# Editing a nanobody against a Pezizales peptidase S26 domain-containing protein

Target sequence: MATLFRRLTSTPFLRAQFRTLILSGQTFFFVHLFWEHFYCVGAATGASMLPTINIAGDWVVISKLYSRGRGIGVGDMVSYVRPVDGPGVHVSKRIIGMPGDWVVADPEKGDEMVKVPPGHCWTTGDNLPFSNDSRHYGPVPLALIRGKVIARFKPMPKFFENGLKDIED

Starting nanobody: QVQLVESGGGLVRTGGSLRLSCAASGSDSGIGNAKWYRQAPGLQREWIATIYANGFVSYASSVEGRFTGSRENEETVYLYLNNLEPEDTAVYYCEVFIRETREDYWGQGTQVTVSS

Co-folded model of the target and the binder:
């Protein structure tokens, strides 16, 4: 019994397989940490950024190097936590005002102007009728910005797509 | 059926204070943005403040520093009128956006009168 266990555990083949498993695990762990630290990739859904981002099937790359509003400005697309509707709701919108800028609070209802307060930004979707943005909940604290949306792509068709769900926001 | 009730108006002396309230009922989703307006006799309706759903409040320059808007909960907003002057005499209205219906609703108006 003990001799058999030694042969199995001491064979060069088993040691090579064990080292390969450990190196693979270490590589996966470091890739995961890099992903979590610098970038986020995820599926984008919703009508609020049409035609820039499709309702479904698009994926976006978010750079966390721009988190908390660092290095962003008017015209950038950002991902942030919506300041209403509870935690964990992440949205992508376009910045149209930075601190100190004057913006039209609701272009559809009038021309009232709001000065963007310090530490905040004013966001809107590219598809105004279907966007729930700063017009509806006010200026967004820069601290809630997860990052800047720097790219989009459409991955290959999914083999297990099970029908479409219309997206409300 | 969404119903909007304004209250808190009345007569007050110059330098006095009032609290106006605007409460919505009949909706489970509550109030989104709420706006306060006033209309003095013979004048156009004037925007005073917008209370955003996230709690941020934007004020007109004519009332900034004297009036304070706040949100108590999803159904009720307030407008605190401080250091009132005779020129603040008007009917005060709230306009709220109800998320469930995606429509704006107006209150009936409440009279505020500031005596010299």
């Amino acid at each position: 019994m003990a001799t058999l266990f030694r042969r199995l555990t001491s064979t060069p083949f088993l040691r090579a397989q064990f080292r390969t498993l450990i190196l693979s695990g270490q590589t996966f762990f470091f890739v995961h940490l890099f992903w979590e630290h610098f970038y986020c990739v995820g599926a984008a859904t919703g009508a609020s950024m049409l035609p820039t981002i499709n309702i479904a099937g698009d994926w976006v790359v978010i750079s966390k190097l721009y988190s908390r509003g660092r290095g962003i400005g008017v015209g950038d697309m950002v991902s942030y936590v919506r300041p209403v509707d509870g935690p964990g709701v992440h949205v992508s919108k376009r910045i149209i005002g930075m601190p100190g800028d004057w913006v039209v609070a609701d272009p559809e209802k009038g021309d009232e102007m709001v000065k963007v307060p310090p530490g905040h930004c004013w966001t809107t979707g590219d598809n105004l009728p279907f966007s729930n943005d700063s017009r509806h909940y006010g200026p967004v604290p820069l601290a809630l910005i997860r990052g800047k949306v720097i790219a989009r792509f459409k991955p290959m068709p999914k083999f297990f797509e099970n029908g479409l769900k219309d997206i409300e926001d | 059926q969404v119903q909007l009730v304004e209250s808190g108006g009345g007569l007050v002396r110059t330098g006095g204070s009032l609290r106006l309230s605007c409460a919505a009922s009949g909706s489970d989703s509550g109030i989104g943005n709420a706006k306060w307006y006033r209309q003095a006799p013979g004048l156009q309706r004037e925007w005073i403040a917008t209370i955003y759903a996230n709690g941020f409040v934007s004020y007109a320059s004519s009332v900034e520093g004297r009036f304070t808007g706040s949100r108590e909960n999803e159904e009720t907003v307030y407008l605190y009128l401080n250091n009132l002057e005779p020129e603040d005499t008007a009917v005060y209205y709230c306009e709220v956006f109800i998320r469930e219906t995606r429509e704006d609703y107006w209150g009936q108006g409440t009279q505020v009168t500031v005596s010299s």

The site consists mostly of loops. The binder's CDR2 lies against target Trp122 and Tyr137 to Pro139, its CDR1 reaches target His136, and salt bridges engage target Lys109 and Glu112. Structures and binding effects here are a model's plausible estimates, not measurements.

Numbering is sequential along each chain, and residues belong to the binder unless marked as the target's. Each design is made from, and compared with, the best so far, called the template.

## p.Phe56Glu

Phe56 in CDR2 rests against target Pro117 and Pro139. For the p.Phe56Glu design, predicted affinity declines sharply. No reliable pose emerges, probably because a charged carboxylate is a poor partner for two nonpolar proline rings.

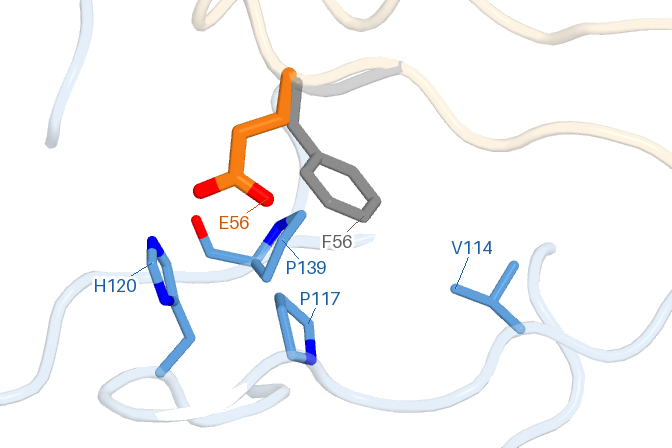
Overlay of p.Phe56Glu on the template's pose, with the old side chain gray, the new one orange and target residues, including Pro117 and Pro139, blue. These views use one predicted model apiece and draw its polar contacts as dashes; a bond that most other predictions lack is treated as absent in the text.

## p.Tyr52Leu/p.Asn54Glu/p.Arg99Phe

In CDR2, Tyr52 contacts target Trp122, Tyr137 and Gly138, and Asn54 hydrogen-bonds to the backbone of target Tyr137 and Pro139. Arg99 in CDR3 has no stable partner. It seems from the model that this design binds far less strongly than the template. Its placement is uncertain. Disrupted CDR2 contacts are a plausible cause, but the edits cannot be separated.

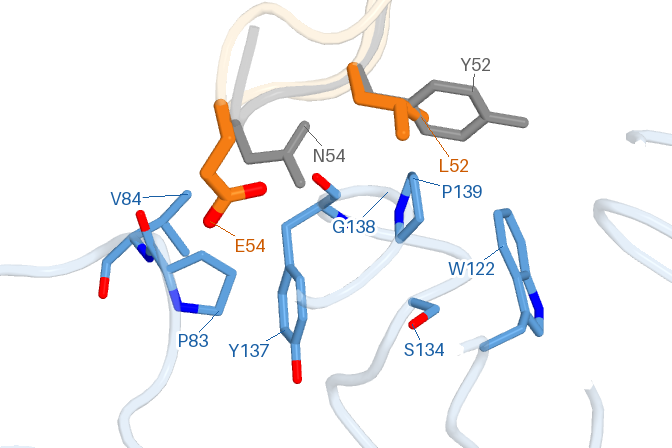
Overlay of p.Tyr52Leu/p.Asn54Glu on the template's pose, near target Trp122 and Tyr137.

## p.Arg102Gln

Arg102 in CDR3 makes no lasting target contact. When p.Arg102Gln is introduced, the modelled complex is about as tight, and the template stays. Glutamine also finds no partner. Lys35 loses its salt bridge to target Glu112, while Ser58 gains a hydrogen bond there, perhaps compensating.

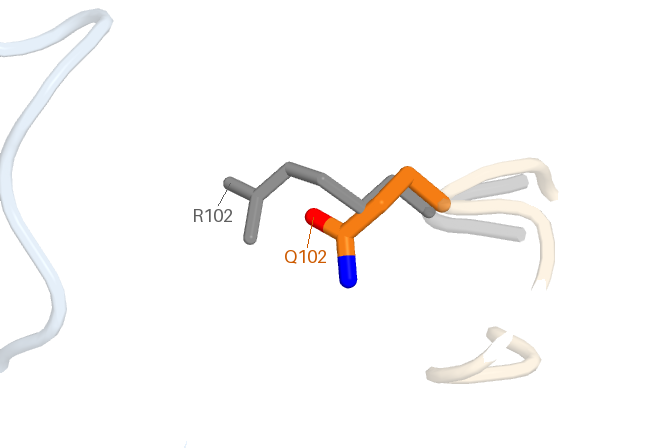
The p.Arg102Gln edit, with no target residue close enough to draw.

## p.Lys35Tyr/p.Ser58Arg/p.Asp104Glu

Lys35 (CDR1) and Asp104 (CDR3) form salt bridges with target Glu112 and Lys109, respectively, and Ser58 (CDR2) touches target Val114. With these edits, the binder is expected to bind much less tightly. The model cannot place it confidently, possibly because a charge pair is removed or arginine crowds the interface.

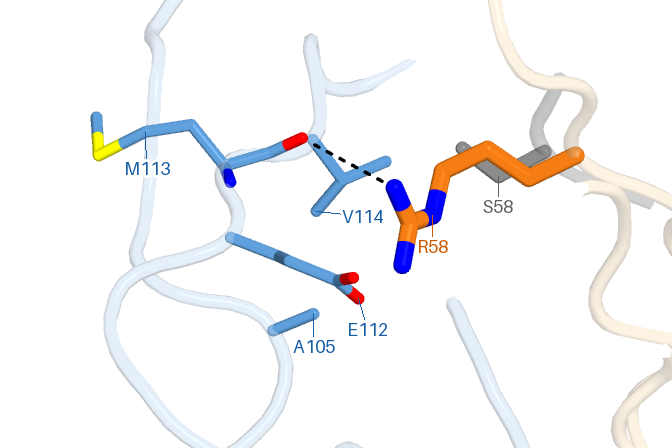
The p.Ser58Arg edit beside target Glu112 and Val114.

## p.Tyr52Phe

Tyr52 lies against target Trp122, Tyr137 and Gly138. Predicted binding after p.Tyr52Phe is essentially unchanged, and tyrosine stays. Phenylalanine keeps those contacts and adds target Val114, suggesting that the ring suffices on this template.

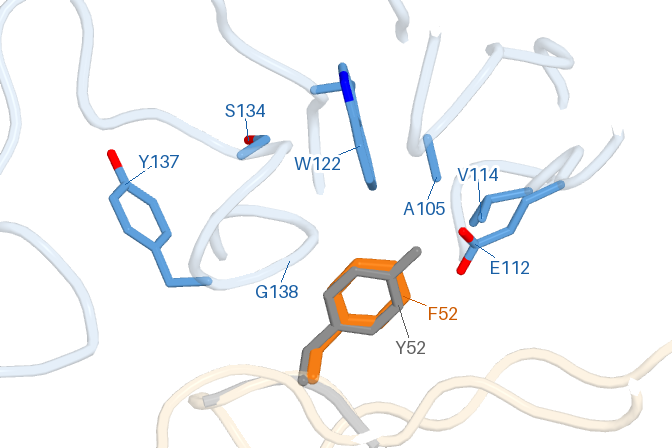
The p.Tyr52Phe edit among target Val114, Trp122 and Tyr137.

## p.Arg99Pro

Arg99 in CDR3 has no consistent contact with the target. For the p.Arg99Pro design, computed affinity rises, and it becomes the template. Proline makes no steady contact either, but Tyr52 now also reaches target Arg135 and His136, while Lys35 sits near the like-charged target Lys109. The benefit is presumably indirect, perhaps a small shift in how the binder sits.

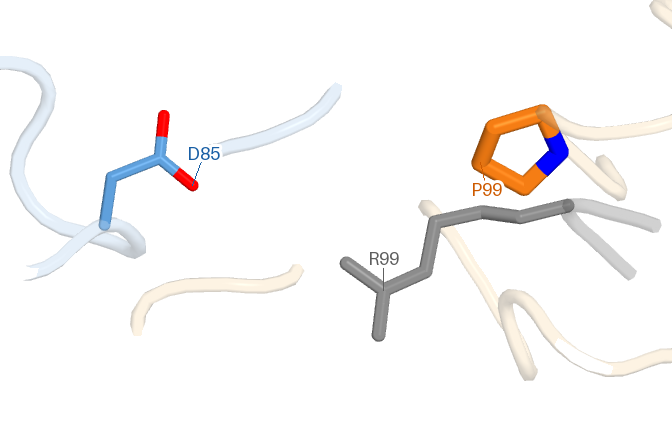
The p.Arg99Pro edit with target Asp85.

## p.Ile31Met

Ile31 in CDR1 does not steadily engage the target. For the p.Ile31Met design, predicted affinity declines steeply. Methionine gains no partner, and Tyr52 loses its contacts with target Arg135 and His136. Direct contacts do not explain the drop, though isoleucine may support the loop's shape.

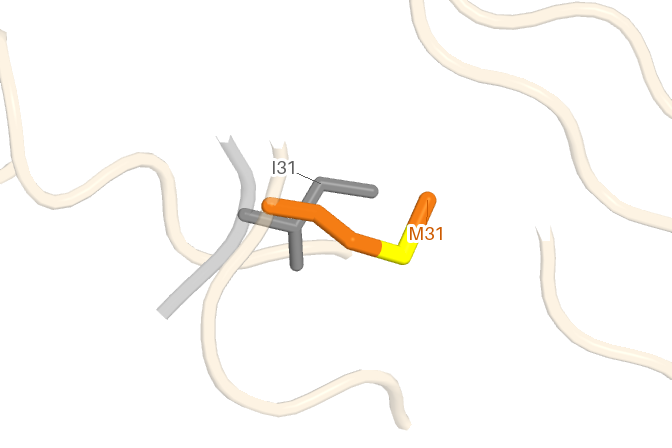
The p.Ile31Met edit, with no target residue within drawing range.

## p.Asn33Asp/p.Phe56Val/p.Phe97Ile

Asn33 (CDR1) hydrogen-bonds to the backbone of target Arg135 and, like Phe97 (CDR3), touches target His136. Phe56 covers target Val114, Pro117 and Pro139. This design seems, in the prediction, to bind far less strongly than the template. It has no dependable pose. Losing two aromatic rings and adding a charge could each contribute.

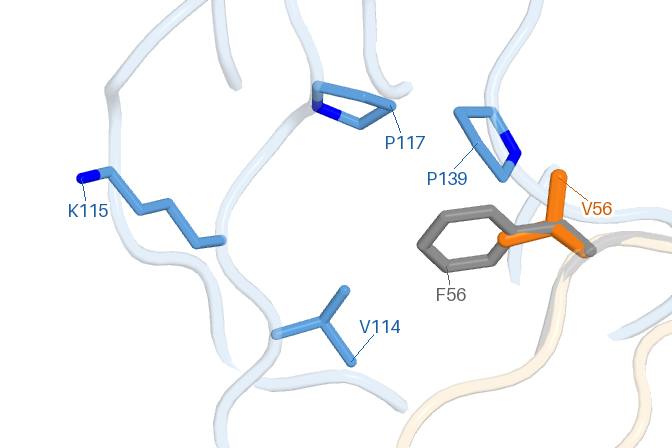
Overlay of p.Phe56Val on the template's pose, near target Val114, Pro117 and Pro139.

## p.Lys35Glu/p.Phe97His/p.Arg102Val

Lys35 pairs with target Glu112, Phe97 touches target His136, and Arg102 on this template contacts target Pro129 and Phe130. When these edits are introduced, the modelled complex is much weaker. Glu35 forms a salt bridge with target Lys109 and His97 still meets target His136, but Val102 has no stable partner. The new charge pair apparently cannot offset the other changes.

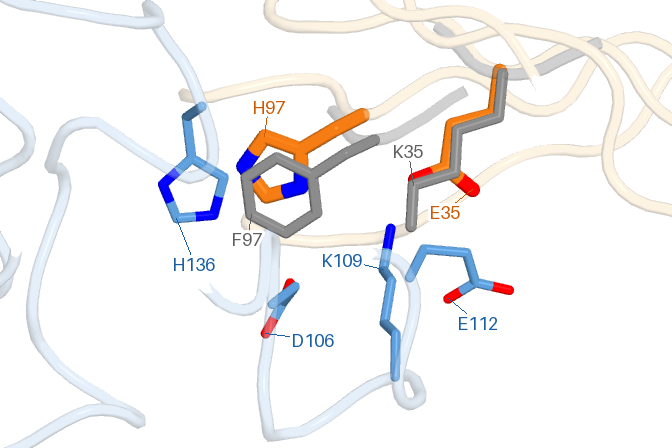
The p.Lys35Glu/p.Phe97His edits with target Lys109, Glu112 and His136.

## p.Asn54Leu

Asn54 touches target Pro83 and hydrogen-bonds to the backbone of target Tyr137 and Pro139. With p.Asn54Leu, the binder is expected to bind far less tightly. Leucine retains only target Pro83, and Ala53 loses its backbone bond to target His136. The asparagine amide probably anchors CDR2 in a way that a hydrocarbon cannot.

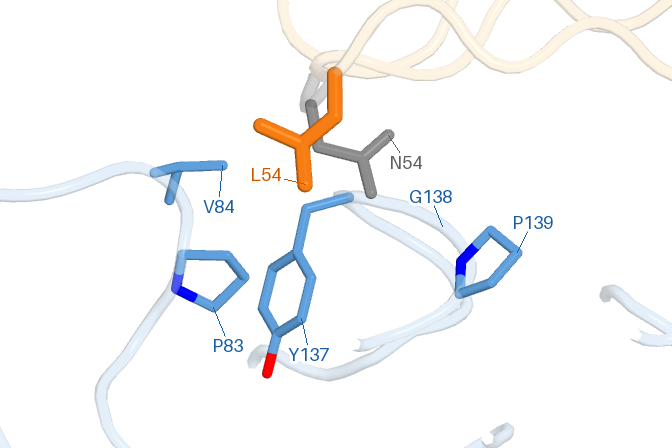
The p.Asn54Leu edit beside target Pro83, Tyr137 and Pro139.

## p.Tyr52Phe on the Pro99 template

Tyr52 now contacts target Trp122 and Arg135 through Gly138. Predicted binding after p.Tyr52Phe is greatly reduced. The ring trades target Arg135 and His136 for target Val114 and Pro139, and Ala53 loses its backbone bond. The hydroxyl may help position the ring here, so an edit tolerated on one template need not transfer to another.

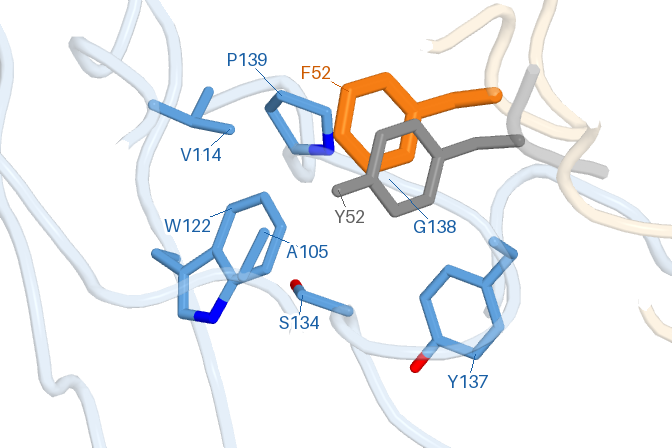
The p.Tyr52Phe edit with target Val114, Trp122 and Pro139.

## p.Lys35Asn/p.Tyr52Leu/p.Phe56Lys

Lys35 pairs with target Glu112, Tyr52 lies between target Trp122 and the loop around target Tyr137, and Phe56 covers target Val114, Pro117 and Pro139. For this design, computed affinity falls far below the template's. No convincing pose remains, plausibly because both CDR2 rings and a salt bridge go at once.

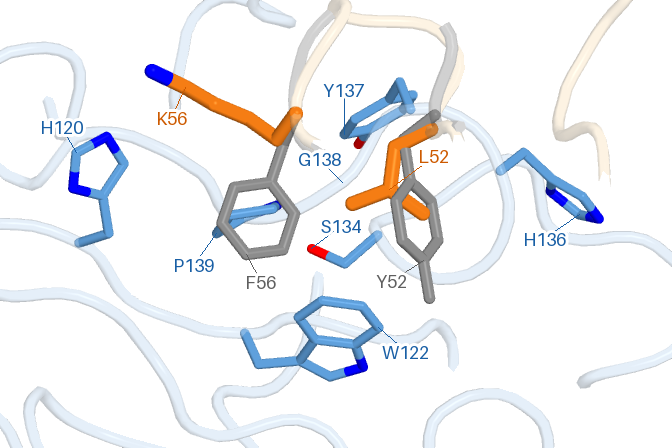
Overlay of p.Tyr52Leu/p.Phe56Lys on the template's pose, near target Trp122 and Pro139.

## p.Tyr52Leu

This edit changes only Tyr52, which spans target Trp122 and Arg135 through Gly138. For the p.Tyr52Leu design, predicted affinity declines sharply. Leucine alone is enough to leave the pose unresolved, which suggests that this surface needs a broad, flat ring and that hydrophobicity is not sufficient.

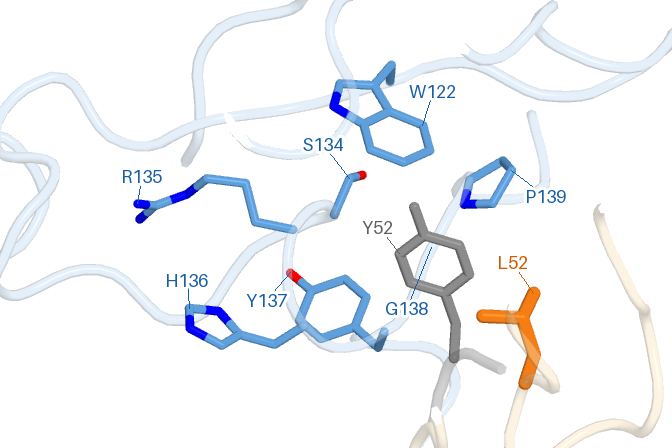
The p.Tyr52Leu edit among target Trp122, His136 and Tyr137.

## p.Gly32Phe/p.Phe97Tyr/p.Asp104Asn

Gly32 in CDR1 grazes target His136, Phe97 leans on that histidine, and Asp104 pairs with target Lys109. It seems from the model that this design binds more strongly than the template, which it replaces. Phe32 covers target Val84, Asn132 and His136, and Tyr97 hydrogen-bonds to target Asn132. Asn104 loses the salt bridge, but framework Tyr37 now bonds to target Lys109, and Thr50 to target Glu112. Added packing and hydrogen bonds probably outweigh the loss, though no single edit can take the credit.

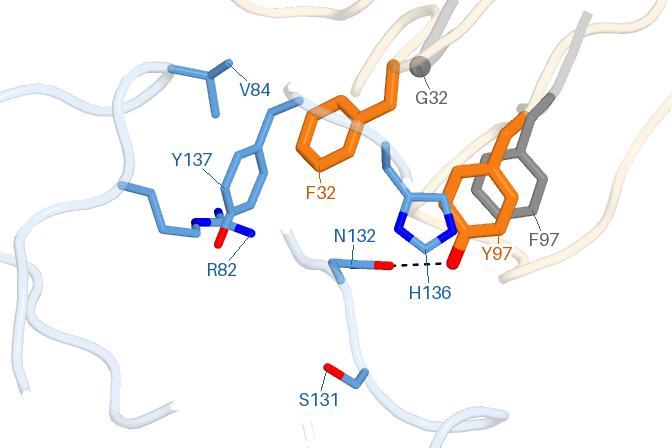
The p.Gly32Phe/p.Phe97Tyr edits with target Val84, Asn132 and His136.

## p.Thr50His

Thr50 in CDR2 hydrogen-bonds to target Glu112. When p.Thr50His is introduced, the modelled complex is hardly different in strength, so threonine stays. Histidine keeps the bond and adds packing, while Tyr97 loses target Asn132. These changes may cancel.

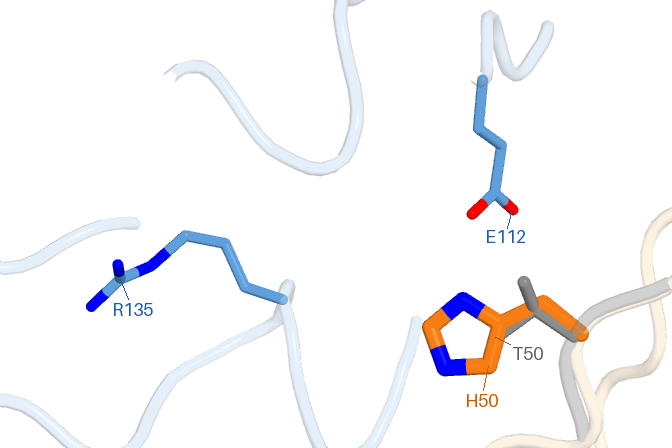
The p.Thr50His edit near target Glu112 and Arg135.

## p.Tyr97Gln

Tyr97 contacts target Asn132 and His136. With p.Tyr97Gln, the binder is expected to bind less tightly. Glutamine only brushes target His136, and Phe32 loses target Val84. A flexible polar chain probably cannot replace the ring's packing surface.

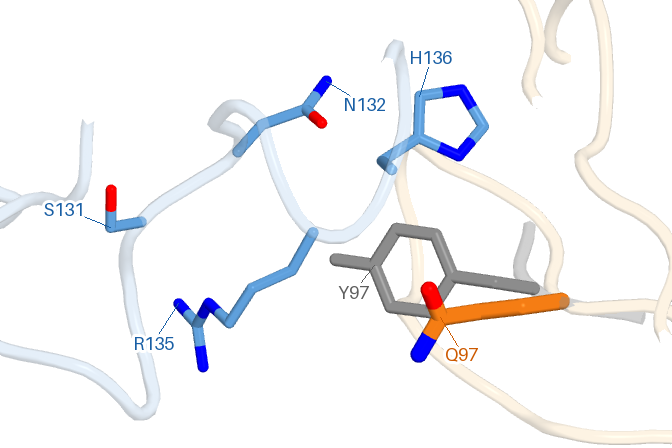
The p.Tyr97Gln edit beside target Asn132 and His136.

## p.Phe32Leu/p.Tyr97Phe/p.Pro99Lys

Phe32 and Tyr97 both contact target Asn132 and His136, Phe32 also reaches target Val84, and Pro99 skims target Asn132. Predicted binding after these edits is about the same, and the template stays. Leu32 and Phe97 keep only target His136, and Lys99 has no stable partner. New hydrogen bonds from Arg102 to target Pro129 and Asn132 may make up the difference.

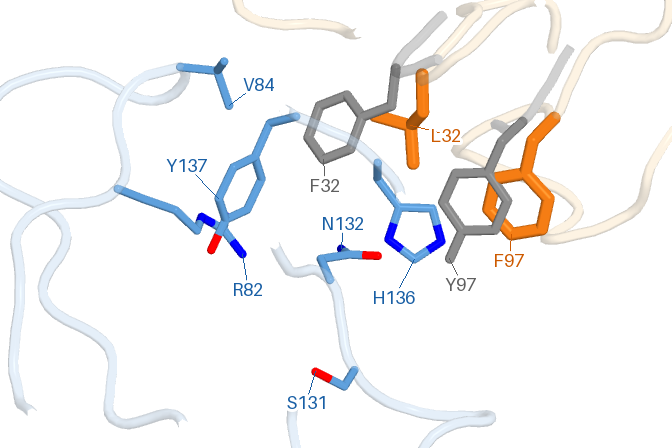
The p.Phe32Leu/p.Tyr97Phe edits with target Val84, Asn132 and His136.

## The resulting nanobody

The best design carries p.Gly32Phe/p.Phe97Tyr/p.Arg99Pro/p.Asp104Asn. It is predicted to bind far better than the starting nanobody, with moderate confidence in the modelled interface.

Final sequence: QVQLVESGGGLVRTGGSLRLSCAASGSDSGIFNAKWYRQAPGLQREWIATIYANGFVSYASSVEGRFTGSRENEETVYLYLNNLEPEDTAVYYCEVYIPETRENYWGQGTQVTVSS

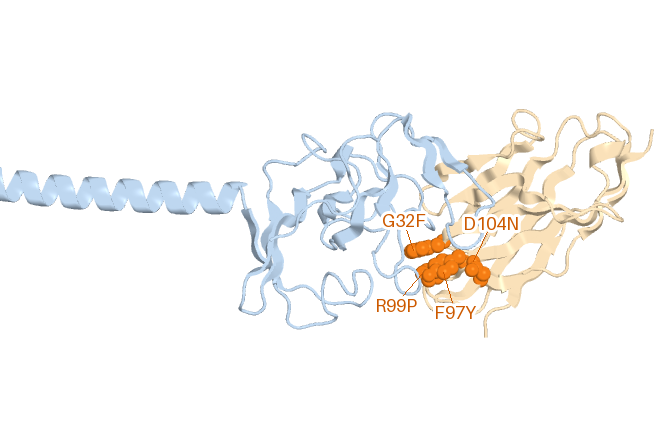
The whole complex, with the target pale blue, the binder pale orange and side chains that differ from the start as orange spheres.

## What the target wants

The predictions favor an intact CDR2: Tyr52 against target Trp122 and Arg135 through Gly138, an Asn54 amide bonding to the target backbone, and Phe56 over target Val114, Pro117 and Pro139. Around target His136, they favor phenylalanine or tyrosine at 97, and the best-performing designs combine this with a bulky hydrophobic residue at 32. Polar Tyr37, Thr50, Ser58 and Glu95 meet the charged patch around target Lys109 and Glu112, where histidine is also tolerated at 50. Pro99 appears to help indirectly, although lysine is tolerated there alongside other edits.

The predictions argue against leucine at 52 or 54, glutamate at 56, glutamine at 97 and methionine at 31. Phenylalanine at 52 is a risk that depends on the template. Every design replacing Lys35 also fares poorly, though always with other edits present, so keeping it is the cautious choice.